The target is a nitroreductase family deazaflavin-dependent oxidoreductase from Actinomycetes, or possibly one domain of it.

Target sequence: MPSVGAKLLRTRWFVRAPIWVFRARLGFLFGGRLLLLEHRGRKSGQVRYVVLETVDRPDADTVVIASGFGPTSQWYRNLLAEPHCRVSVGWRHRAPAVARMLDIEETAAVLAGYRVRHPKAYQELGGIIEEATGQGIDTVPMVELSMRVDHPG

Starting minibinder sequence: QIEVFFSLLIFLFELLDEIEGLIDELEDGDDGDGEENKERLERFLRVLPRLIARLFRYFSSIVEEIFQ

Predicted complex (target, then binder):
């Protein structure tokens, strides 16, 4: 049987509905819990969009995201190839940002904080991550996005 | 309960985006990653209904709490 689910998912407007909310400057309605990442495709060079959970927000210019499906996810590999990106979160709209991959100690600290703030979400996401990858939530790679203010001219 | 529901919903959108990306790579005749991408796609397609089922359980629990 052909992949009926795959064909339906190729109807891009449904998958992209939350993206259009952010592009209409309505992302503030999510209160910073979600963010829109604009990243550059490593092969095509085209701008791509993904909506992700804000795993941590240590300050107004910094967010942390996690690649829940592992280091082979498309946006993660694209950020490895081109770390300059744009982030929409809360009242920030398309803020220029630079990606930095967190090390093991930093990742553990972010996960520990997330577990305290969101213990049930931590448990549920961990279960799904293990089903999808065979690995625990403690192995997911994390990326810090530093939103930088352009230098005044 | 509402918080967990939204975390799972966000994760569903991330999964759908990954599936779309894998399908696009397979259609573009990607250089050398075709077999690995097929395996990832099959795995993600199996996880998709399980994630939806968990979302449904949380949604039903939220509705039940409201009506009690």
């Amino acid at each position: 049987m052909p992949s009926v689910g795959a064909k339906l998912l190729r109807t891009r407007w449904f998958v992209r509905a939350p993206i259009w909310v952010f592009r209409a400057r309505l992302g503030f309605l999510f209160g910073g819990r979600l963010l829109l990442l604009e990243h550059r495709g490593r092969k095509s060079g085209q701008v791509r969009y993904v909506v992700l959970e804000t795993v941590d927000r240590p300050d107004a210019d910094t967010v942390v995201i996690a690649s829940g499906f592992g280091p082979t996810s498309q946006w993660y590999r694209n950020l490895l190839a081109e770390p300059h990106c744009r982030v929409s979160v809360g009242w920030r709209h398309r803020a220029p940002a630079v990606a930095r991959m967190l090390d093991i100690e930093e990742t553990a600290a972010v996960l520990a904080g997330y577990r305290v703030r969101h213990p049930k979400a931590y448990q549920e996401l961990g279960g799904i991550i293990e089903e999808a990858t065979g690995q625990g939530i403690d192995t997911v790679p994390m990326v810090e996005l530093s939103m930088r203010v352009d230098h005044p001219g | 309960q509402i918080e967990v529901f939204f975390s799972l919903l966000i994760f569903l959108f991330e999964l759908l985006d990954e599936i779309e990306g894998l399908i696009d790579e397979l259609e573009d005749g990607d250089d050398g990653d075709g077999e690995e991408n097929k395996e990832r796609l099959e795995r993600f397609l199996r996880v998709l209904p399980r994630l939806i089922a968990r979302l449904f359980r949380y949604f039903s629990s939220i509705v039940e709490e409201i009506f009690q």

All structures, and the effects of all sequence changes, come from computational prediction rather than measurement.

## Step 1: Arg43Trp

Arg43Trp, in the binder's second helix, is predicted to destabilize the complex. Arginine lies against target Ala132 and hydrogen-bonds to its backbone, whereas tryptophan keeps only the packing. The salt bridge between binder Glu25 and target Arg42 also disappears. A bulky, rigid ring may fit poorly here, and the starting sequence remains the working design.

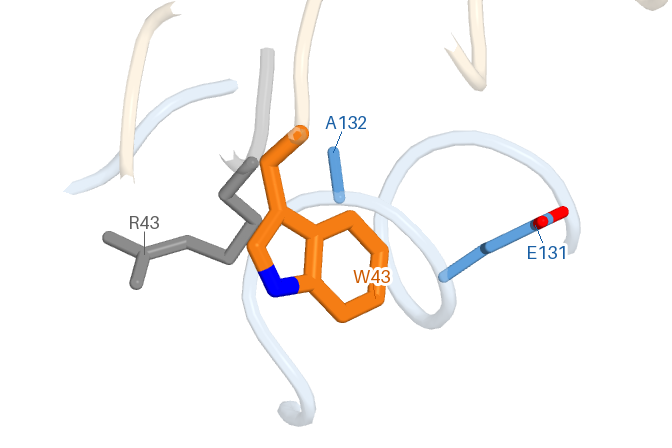
Arg43Trp beside target Glu131 and Ala132, with the old side chain in gray, the new one in orange and target residues in blue. In every panel, a dashed line is a polar contact in that particular model; the description keeps to bonds found in a majority of the models.

## Step 2: Asp24Asn/Arg43Met

Asp24Asn/Arg43Met leaves predicted stability essentially unchanged and is not carried forward. Binder position 24, in the first helix, has no persistent target contact with either residue. Methionine, like tryptophan, packs against target Ala132 without the hydrogen bond, which suggests that the bond is dispensable and that ring bulk matters more in step 1.

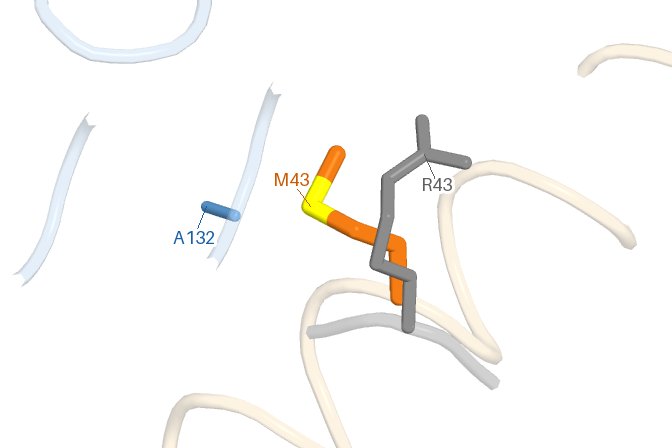
Arg43Met beside target Ala132.

## Step 3: Gln1Leu/Phe11Trp/Glu25Lys

Together, Gln1Leu/Phe11Trp/Glu25Lys are predicted to destabilize the complex, so they are discarded. The binder's first residue only grazes target Lys120 either way. Binder Phe11, in the first helix, nestles among target Gly68, Phe69, Leu125, Ile128 and Ile129; tryptophan gains a hydrogen bond to target Glu53 but loses Ile128. Binder Lys25 gives up glutamate's bonds to target Arg42 and Gln74 and brings positive charge near target Arg77. Altered ring fit and charge repulsion are both plausible causes.

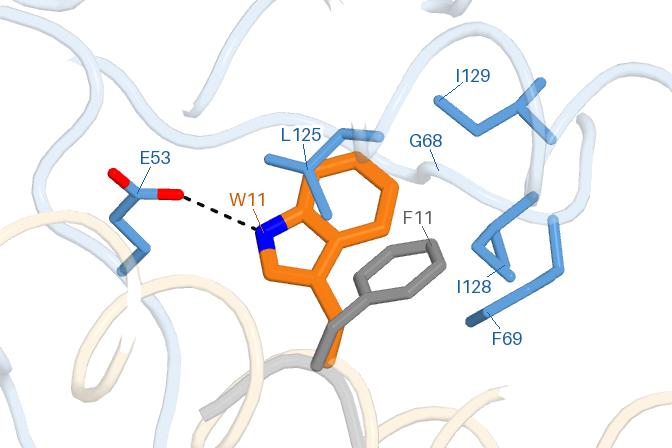
Phe11Trp among target Glu53, Gly68, Phe69, Leu125, Ile128 and Ile129.

## Step 4: Leu8Tyr/Glu20Leu

The first-helix pair Leu8Tyr/Glu20Leu is predicted to destabilize the complex and is dropped. Beforehand, binder Leu8 brushes target Glu124, Leu125 and Ile128, and binder Glu20 forms a salt bridge with target Arg12. The variant cannot be placed reliably on the target, so its contacts are unknown. Tyrosine may crowd the interface, and leucine cannot pair with arginine's charge.

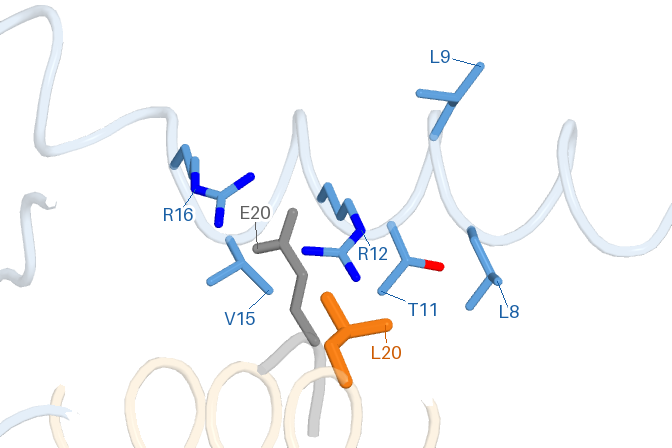
Glu20Leu near target Arg12, Val15 and Arg16.

## Step 5: Val4Tyr/Phe11Ser

With Val4Tyr/Phe11Ser, the prediction is a strongly destabilized complex with no dependable binding arrangement. In the working design, which is retained, binder Val4 fits against target Lys120, Ala121 and Glu124, while binder Phe11 occupies the hydrophobic patch around target Phe69 and Leu125. Serine would probably leave that patch unfilled, and tyrosine may be too large for valine's place. Their contributions cannot be separated.

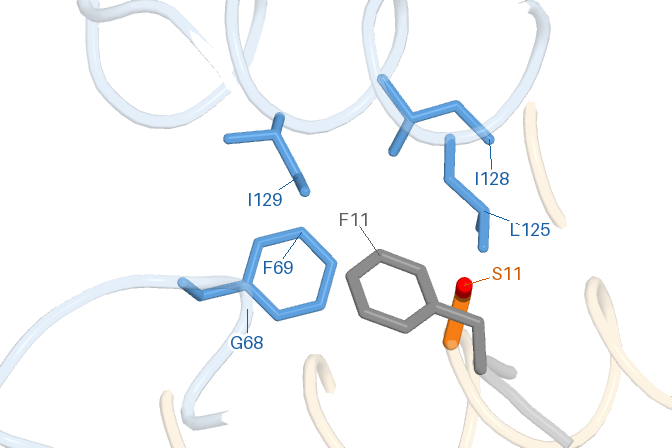
Phe11Ser among target Gly68, Phe69, Leu125, Ile128 and Ile129.

## Step 6: Ile10Ala/Glu25Ile

Ile10Ala/Glu25Ile, both in the first helix, are predicted to stabilize the complex and enter the working design. Binder Ala10 touches target Leu34, Leu52 and Glu53, just as isoleucine does. Binder Ile25 forfeits the bonds to target Arg42 and Gln74, only skimming the latter, while binder Arg40 is no longer close to the like-charged target Arg77. The smaller alanine may let the helix settle more comfortably, but neither replacement is tested alone.

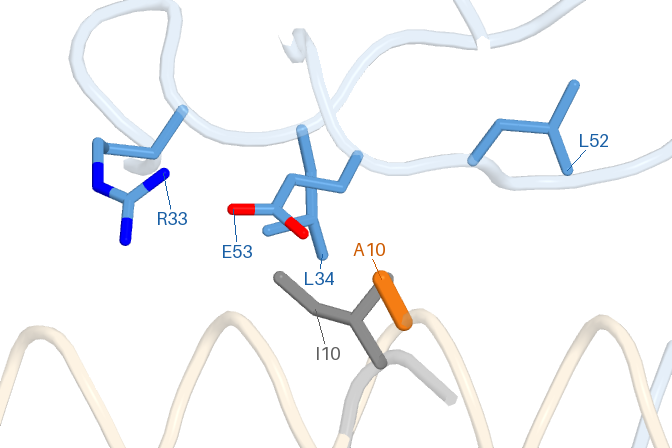
Ile10Ala beside target Arg33, Leu34, Leu52 and Glu53.

## Step 7: Leu16Glu

Leu16Glu has little predicted effect on stability and is not kept. This first-helix residue moves from packing against target Phe14 and Val15 to packing against Arg12 and Val15. Binder Leu12 and Phe13 also reach target Val15, while binder Arg43 stops packing against target Ala132. These gains and losses may roughly cancel.

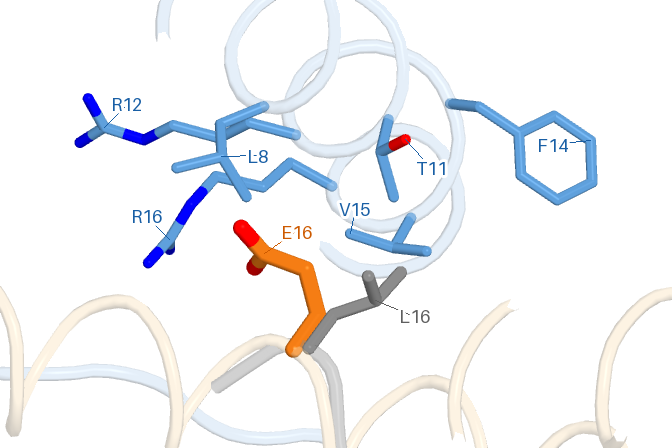
Leu16Glu near target Arg12, Phe14 and Val15.

## Step 8: Gln1Asn/Glu18Met

Predicted stability holds steady with Gln1Asn/Glu18Met, and the working design stays as it is. Binder Asn1 makes only a glancing contact with target Lys120, where glutamine has no lasting one. In the first helix, Met18 keeps glutamate's packing against target Phe69 and Ser73 and adds Thr72, but loses the hydrogen bond to the Gln74 backbone. Binder Glu14 also loses its bond to target Trp75. Extra packing may offset the missing polar contacts.

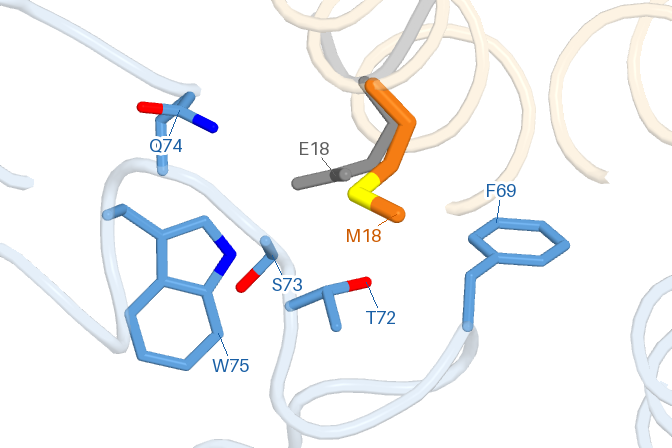
Glu18Met beside target Phe69, Thr72, Ser73, Gln74 and Trp75.

## Step 9: Phe44Tyr

The single replacement Phe44Tyr is predicted to stabilize the complex and is carried forward. Both rings extend from the binder's second helix to target Phe69 and Ala132, and binder Arg40 now packs against target Thr72. No hydrogen bond from the new hydroxyl to the target appears. It may suit a partly exposed position, but the contacts do not clearly explain the gain.

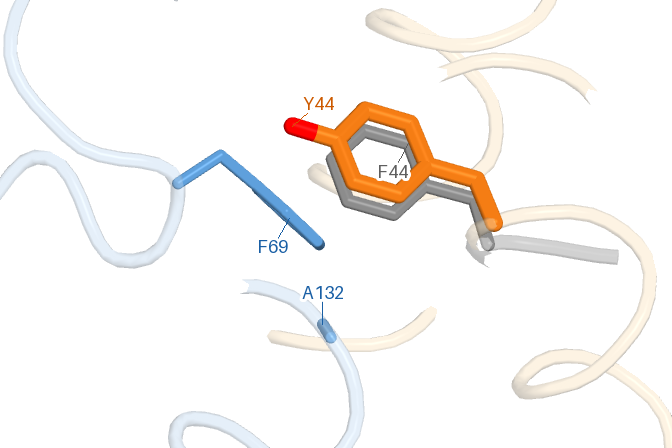
Phe44Tyr beside target Phe69 and Ala132.

## Step 10: Glu20Asp/Arg43Ile

Glu20Asp/Arg43Ile is predicted to be roughly neutral and is set aside. Binder Asp20 keeps glutamate's contact with target Arg12 and adds a salt bridge, which the current working model lacks. Binder Ile43 rests against target Ala132 without arginine's backbone hydrogen bond. As with methionine, a nonaromatic side chain seems adequate there, although the two replacements could offset each other.

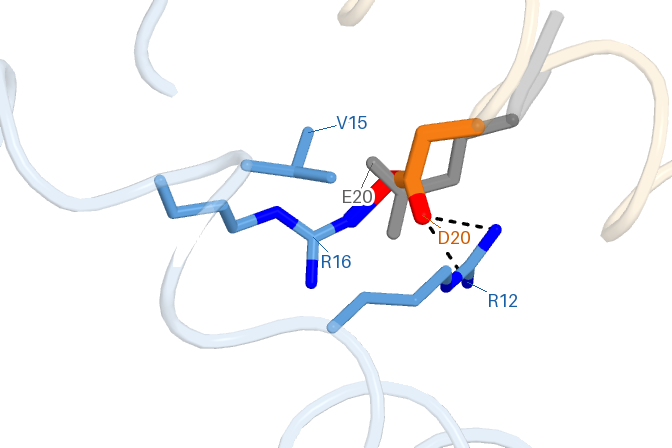
Glu20Asp near target Arg12, Val15 and Arg16.

## Step 11: Ala10Lys

On its own, Ala10Lys is predicted to destabilize the complex strongly, and alanine is retained. Lysine touches the same target residues, Leu34, Leu52 and Glu53, and even forms a salt bridge with Glu53. The likely explanation is that fitting a long, charged side chain into this close, partly hydrophobic site costs more than the ion pair returns.

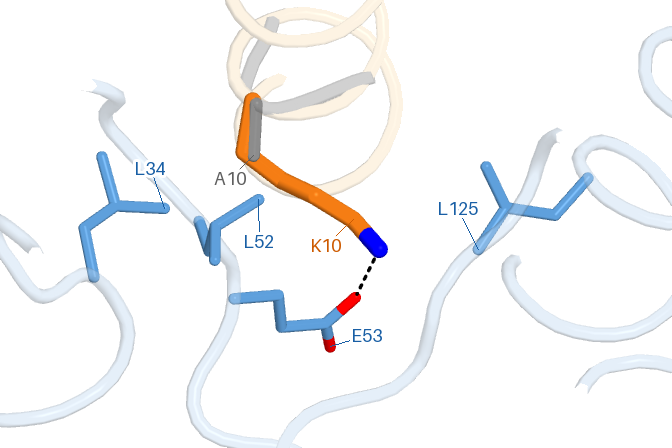
Ala10Lys among target Leu34, Leu52, Glu53 and Leu125.

## Step 12: Phe6Thr

Phe6Thr neither stabilizes nor destabilizes the predicted complex appreciably and is not adopted. Near the start of the binder's first helix, phenylalanine leans on target Phe30, whereas threonine contacts target Arg33 and Leu34. The aromatic pairing therefore appears replaceable.

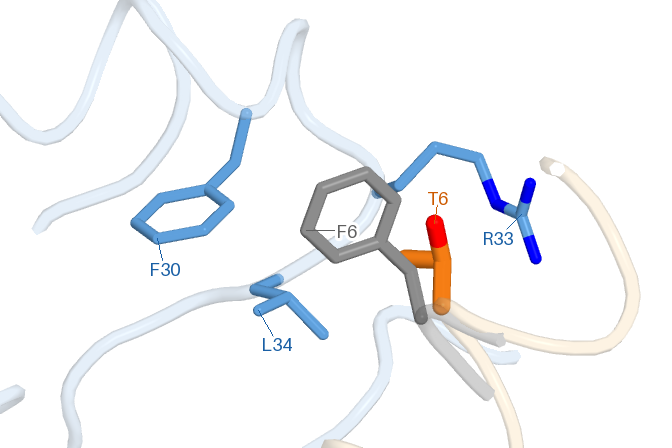
Phe6Thr near target Phe30, Arg33 and Leu34.

## Step 13: Leu16Met

Little change in stability is predicted for Leu16Met, so leucine stays. Methionine preserves the packing against target Phe14 and Val15, as expected for a hydrophobic side chain of similar size. Binder Ala10 loses contact with target Leu52, as it also does in steps 10 and 12, at no evident cost.

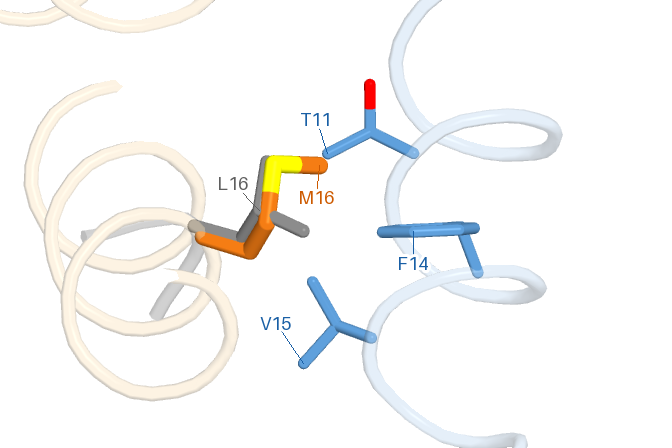
Leu16Met near target Thr11, Phe14 and Val15.

## Step 14: Ser7Leu/Gly21Asn/Arg57Tyr

Ser7Leu/Gly21Asn/Arg57Tyr is predicted to destabilize the complex markedly and is discarded. Binder Ser7, in the first helix, hydrogen-bonds to target Arg33, Glu53 and Tyr114; leucine merely packs against Glu53 and Ala121. Binder Asn21 contacts target Gln74 more fully than glycine does, and position 57, in the second helix, has no regular target partner either way. Binder Val4, Ala10 and Arg54 also lose packing contacts. Disruption of the serine's polar network is the most plausible cause, though it is not isolated.

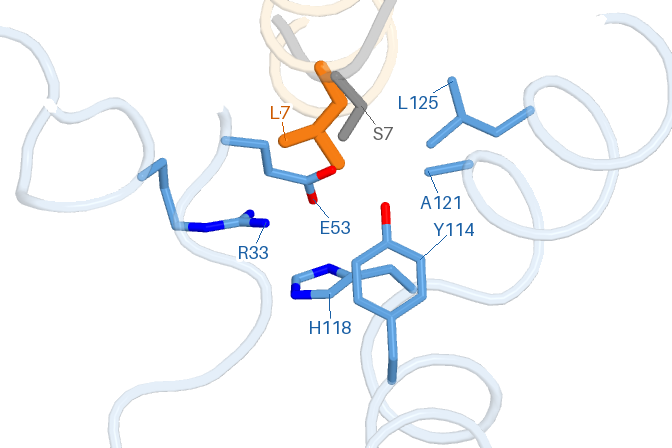
Ser7Leu among target Arg33, Glu53, Tyr114 and Ala121.

## Step 15: Phe11Tyr/Gly32Pro/Asp33Glu

The combination Phe11Tyr/Gly32Pro/Asp33Glu is predicted to stabilize the complex and joins the working design. Binder Tyr11 preserves phenylalanine's packing against target Gly68, Phe69, Leu125, Ile128 and Ile129 and adds a hydrogen bond to the Gly68 backbone. In the binder's connecting loop, Glu33 forms a salt bridge with target Arg77 that aspartate lacks in the preceding working design. Binder Pro32, like glycine, makes no sustained target contact but may stiffen the loop. Any of the three could contribute.

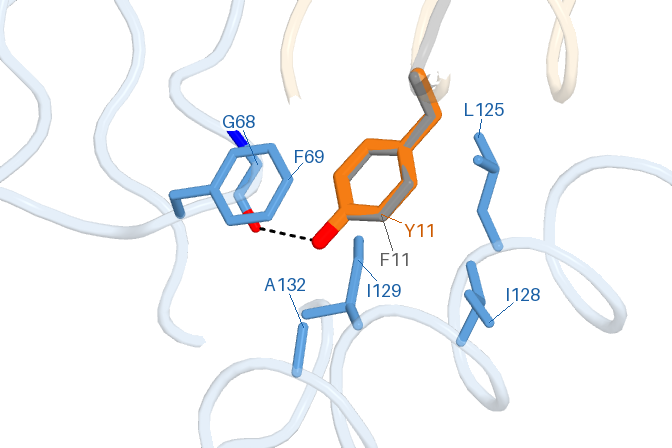
Phe11Tyr among target Gly68, Phe69, Leu125, Ile128 and Ile129.

## Step 16: Glu18Lys/Glu27Lys/Tyr58Trp

Glu18Lys/Glu27Lys/Tyr58Trp is predicted to destabilize the complex substantially and is not kept. Binder Lys18 trades the hydrogen bond to the target Gln74 backbone for bonds to Thr72 and Ser73, and binder Lys27 loses glutamate's faint contact with target Val4 and Leu8. In the second helix, Trp58 retains tyrosine's interactions with target Glu124 and also touches Lys120. Binder Glu3, Val4 and Ser7 each lose a contact. The charge reversals may be unfavorable near an arginine-rich surface, or the larger ring may displace the first helix.

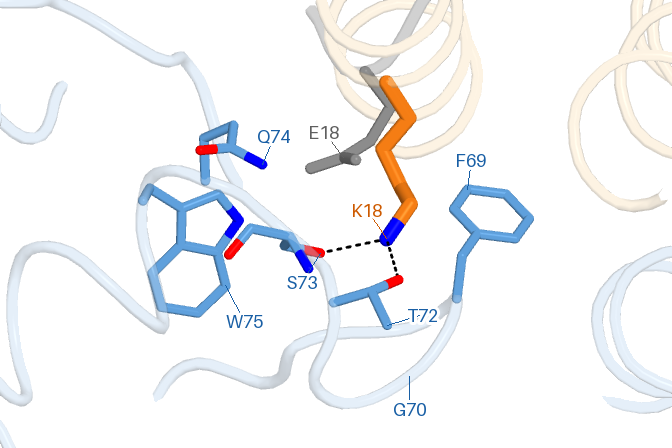
Glu18Lys beside target Phe69, Thr72, Ser73 and Gln74.

## Step 17: Glu3Ser/Leu48Arg

For Glu3Ser/Leu48Arg, predicted stability is about the same, and neither replacement is retained. Like glutamate, binder Ser3 hydrogen-bonds to target Arg33 and His118, suggesting that this first-helix position needs no negative charge. In the second helix, Arg48 just reaches target Thr11, whereas leucine has no consistent target contact.

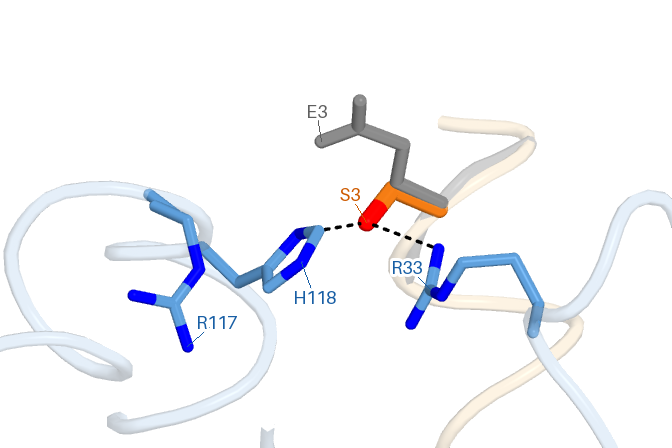
Glu3Ser near target Arg33, Arg117 and His118.

## Step 18: Leu16Gln

Leu16Gln is predicted to destabilize the complex, leaving the working design unchanged. Glutamine packs against target Val15 as leucine does, but binder Asp24 loses its salt bridge with target Arg12, while binder Tyr44 gains contact with target Ala132. Polarity alone is an unconvincing explanation, because glutamate is tolerated here in an earlier working design. The lost salt bridge may matter, but the cause is uncertain.

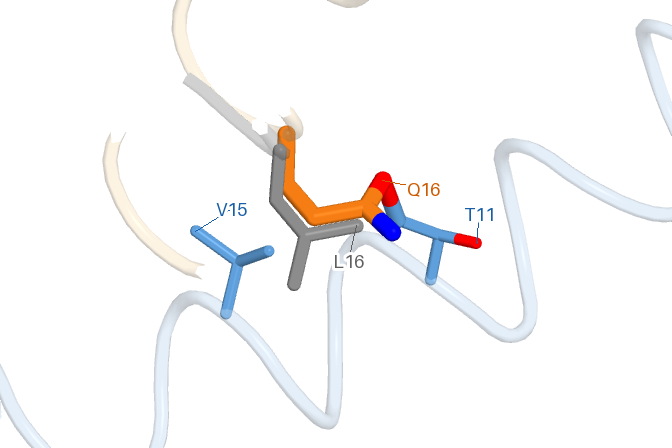
Leu16Gln near target Thr11 and Val15.

## Step 19: Glu3Ser/Glu20Asp/Gly21Ser

Glu3Ser/Glu20Asp/Gly21Ser makes no clear difference to predicted stability and is not carried forward. Binder Ser3 again bonds to target Arg33 and His118. Binder Asp20 loses the salt bridge that glutamate now makes with target Arg12 and only brushes target Arg48. Binder Ser21, unlike glycine, hydrogen-bonds to target Arg48 and packs against target Gln74, which may compensate.

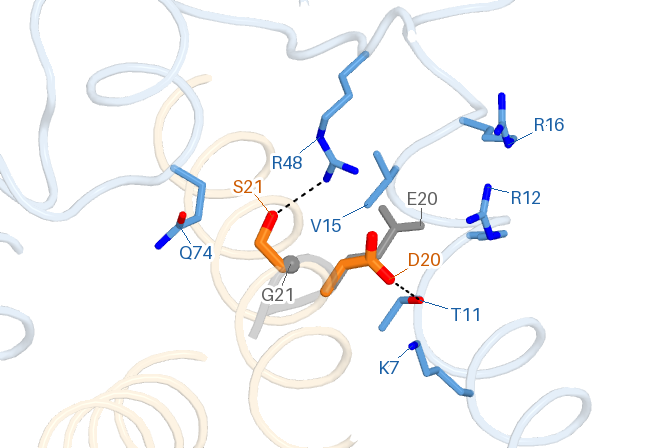
Glu20Asp/Gly21Ser near target Arg12, Arg48 and Gln74.

## Final design and target preferences

The best design overall carries Ile10Ala/Phe11Tyr/Glu25Ile/Gly32Pro/Asp33Glu/Phe44Tyr. It is predicted to form a far more stable complex than the starting sequence, with a confidently modelled interface.

Final sequence: QIEVFFSLLAYLFELLDEIEGLIDILEDGDDPEGEENKERLERYLRVLPRLIARLFRYFSSIVEEIFQ

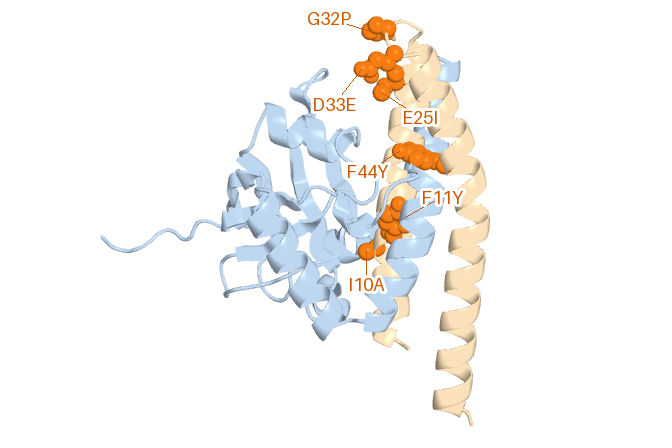
The whole final complex, with the target in pale blue, the binder in pale orange and side chains that differ from the start as orange spheres.

The predictions favor an interface centered on the binder's first helix. Position 7 suits a small hydrogen-bonding residue, serine, facing target Arg33, Glu53 and Tyr114. Position 10 suits a small uncharged one, alanine, against target Glu53. Position 11 suits an aromatic ring in the patch formed by target Phe69, Leu125, Ile128 and Ile129, with tyrosine also bonding to the Gly68 backbone. These preferences rest partly on combined replacements, whereas the advantage of tyrosine over phenylalanine at binder position 44, beside target Phe69, is isolated.

Around this center, the final model places binder Glu14 against target Gly68 and Trp75, and binder Val47 and Leu51 against target Ile128. Binder Glu20 and Asp24 pair with target Arg12, and binder Glu33 with target Arg77, while binder Arg50 and Arg54 meet the acidic patch of target Glu124 and Glu131. Many of these positions are never varied. Binder positions 3 and 6 accept small polar residues, and position 43 tolerates methionine or isoleucine.

The predictions most clearly disfavor lysine at binder position 10, despite its salt bridge, followed by tryptophan at 43 and glutamine at 16. Combined replacements also argue for caution with leucine at 7, serine or tryptophan at 11, tyrosine at 4 or 8, and glutamate-to-lysine changes along the first helix.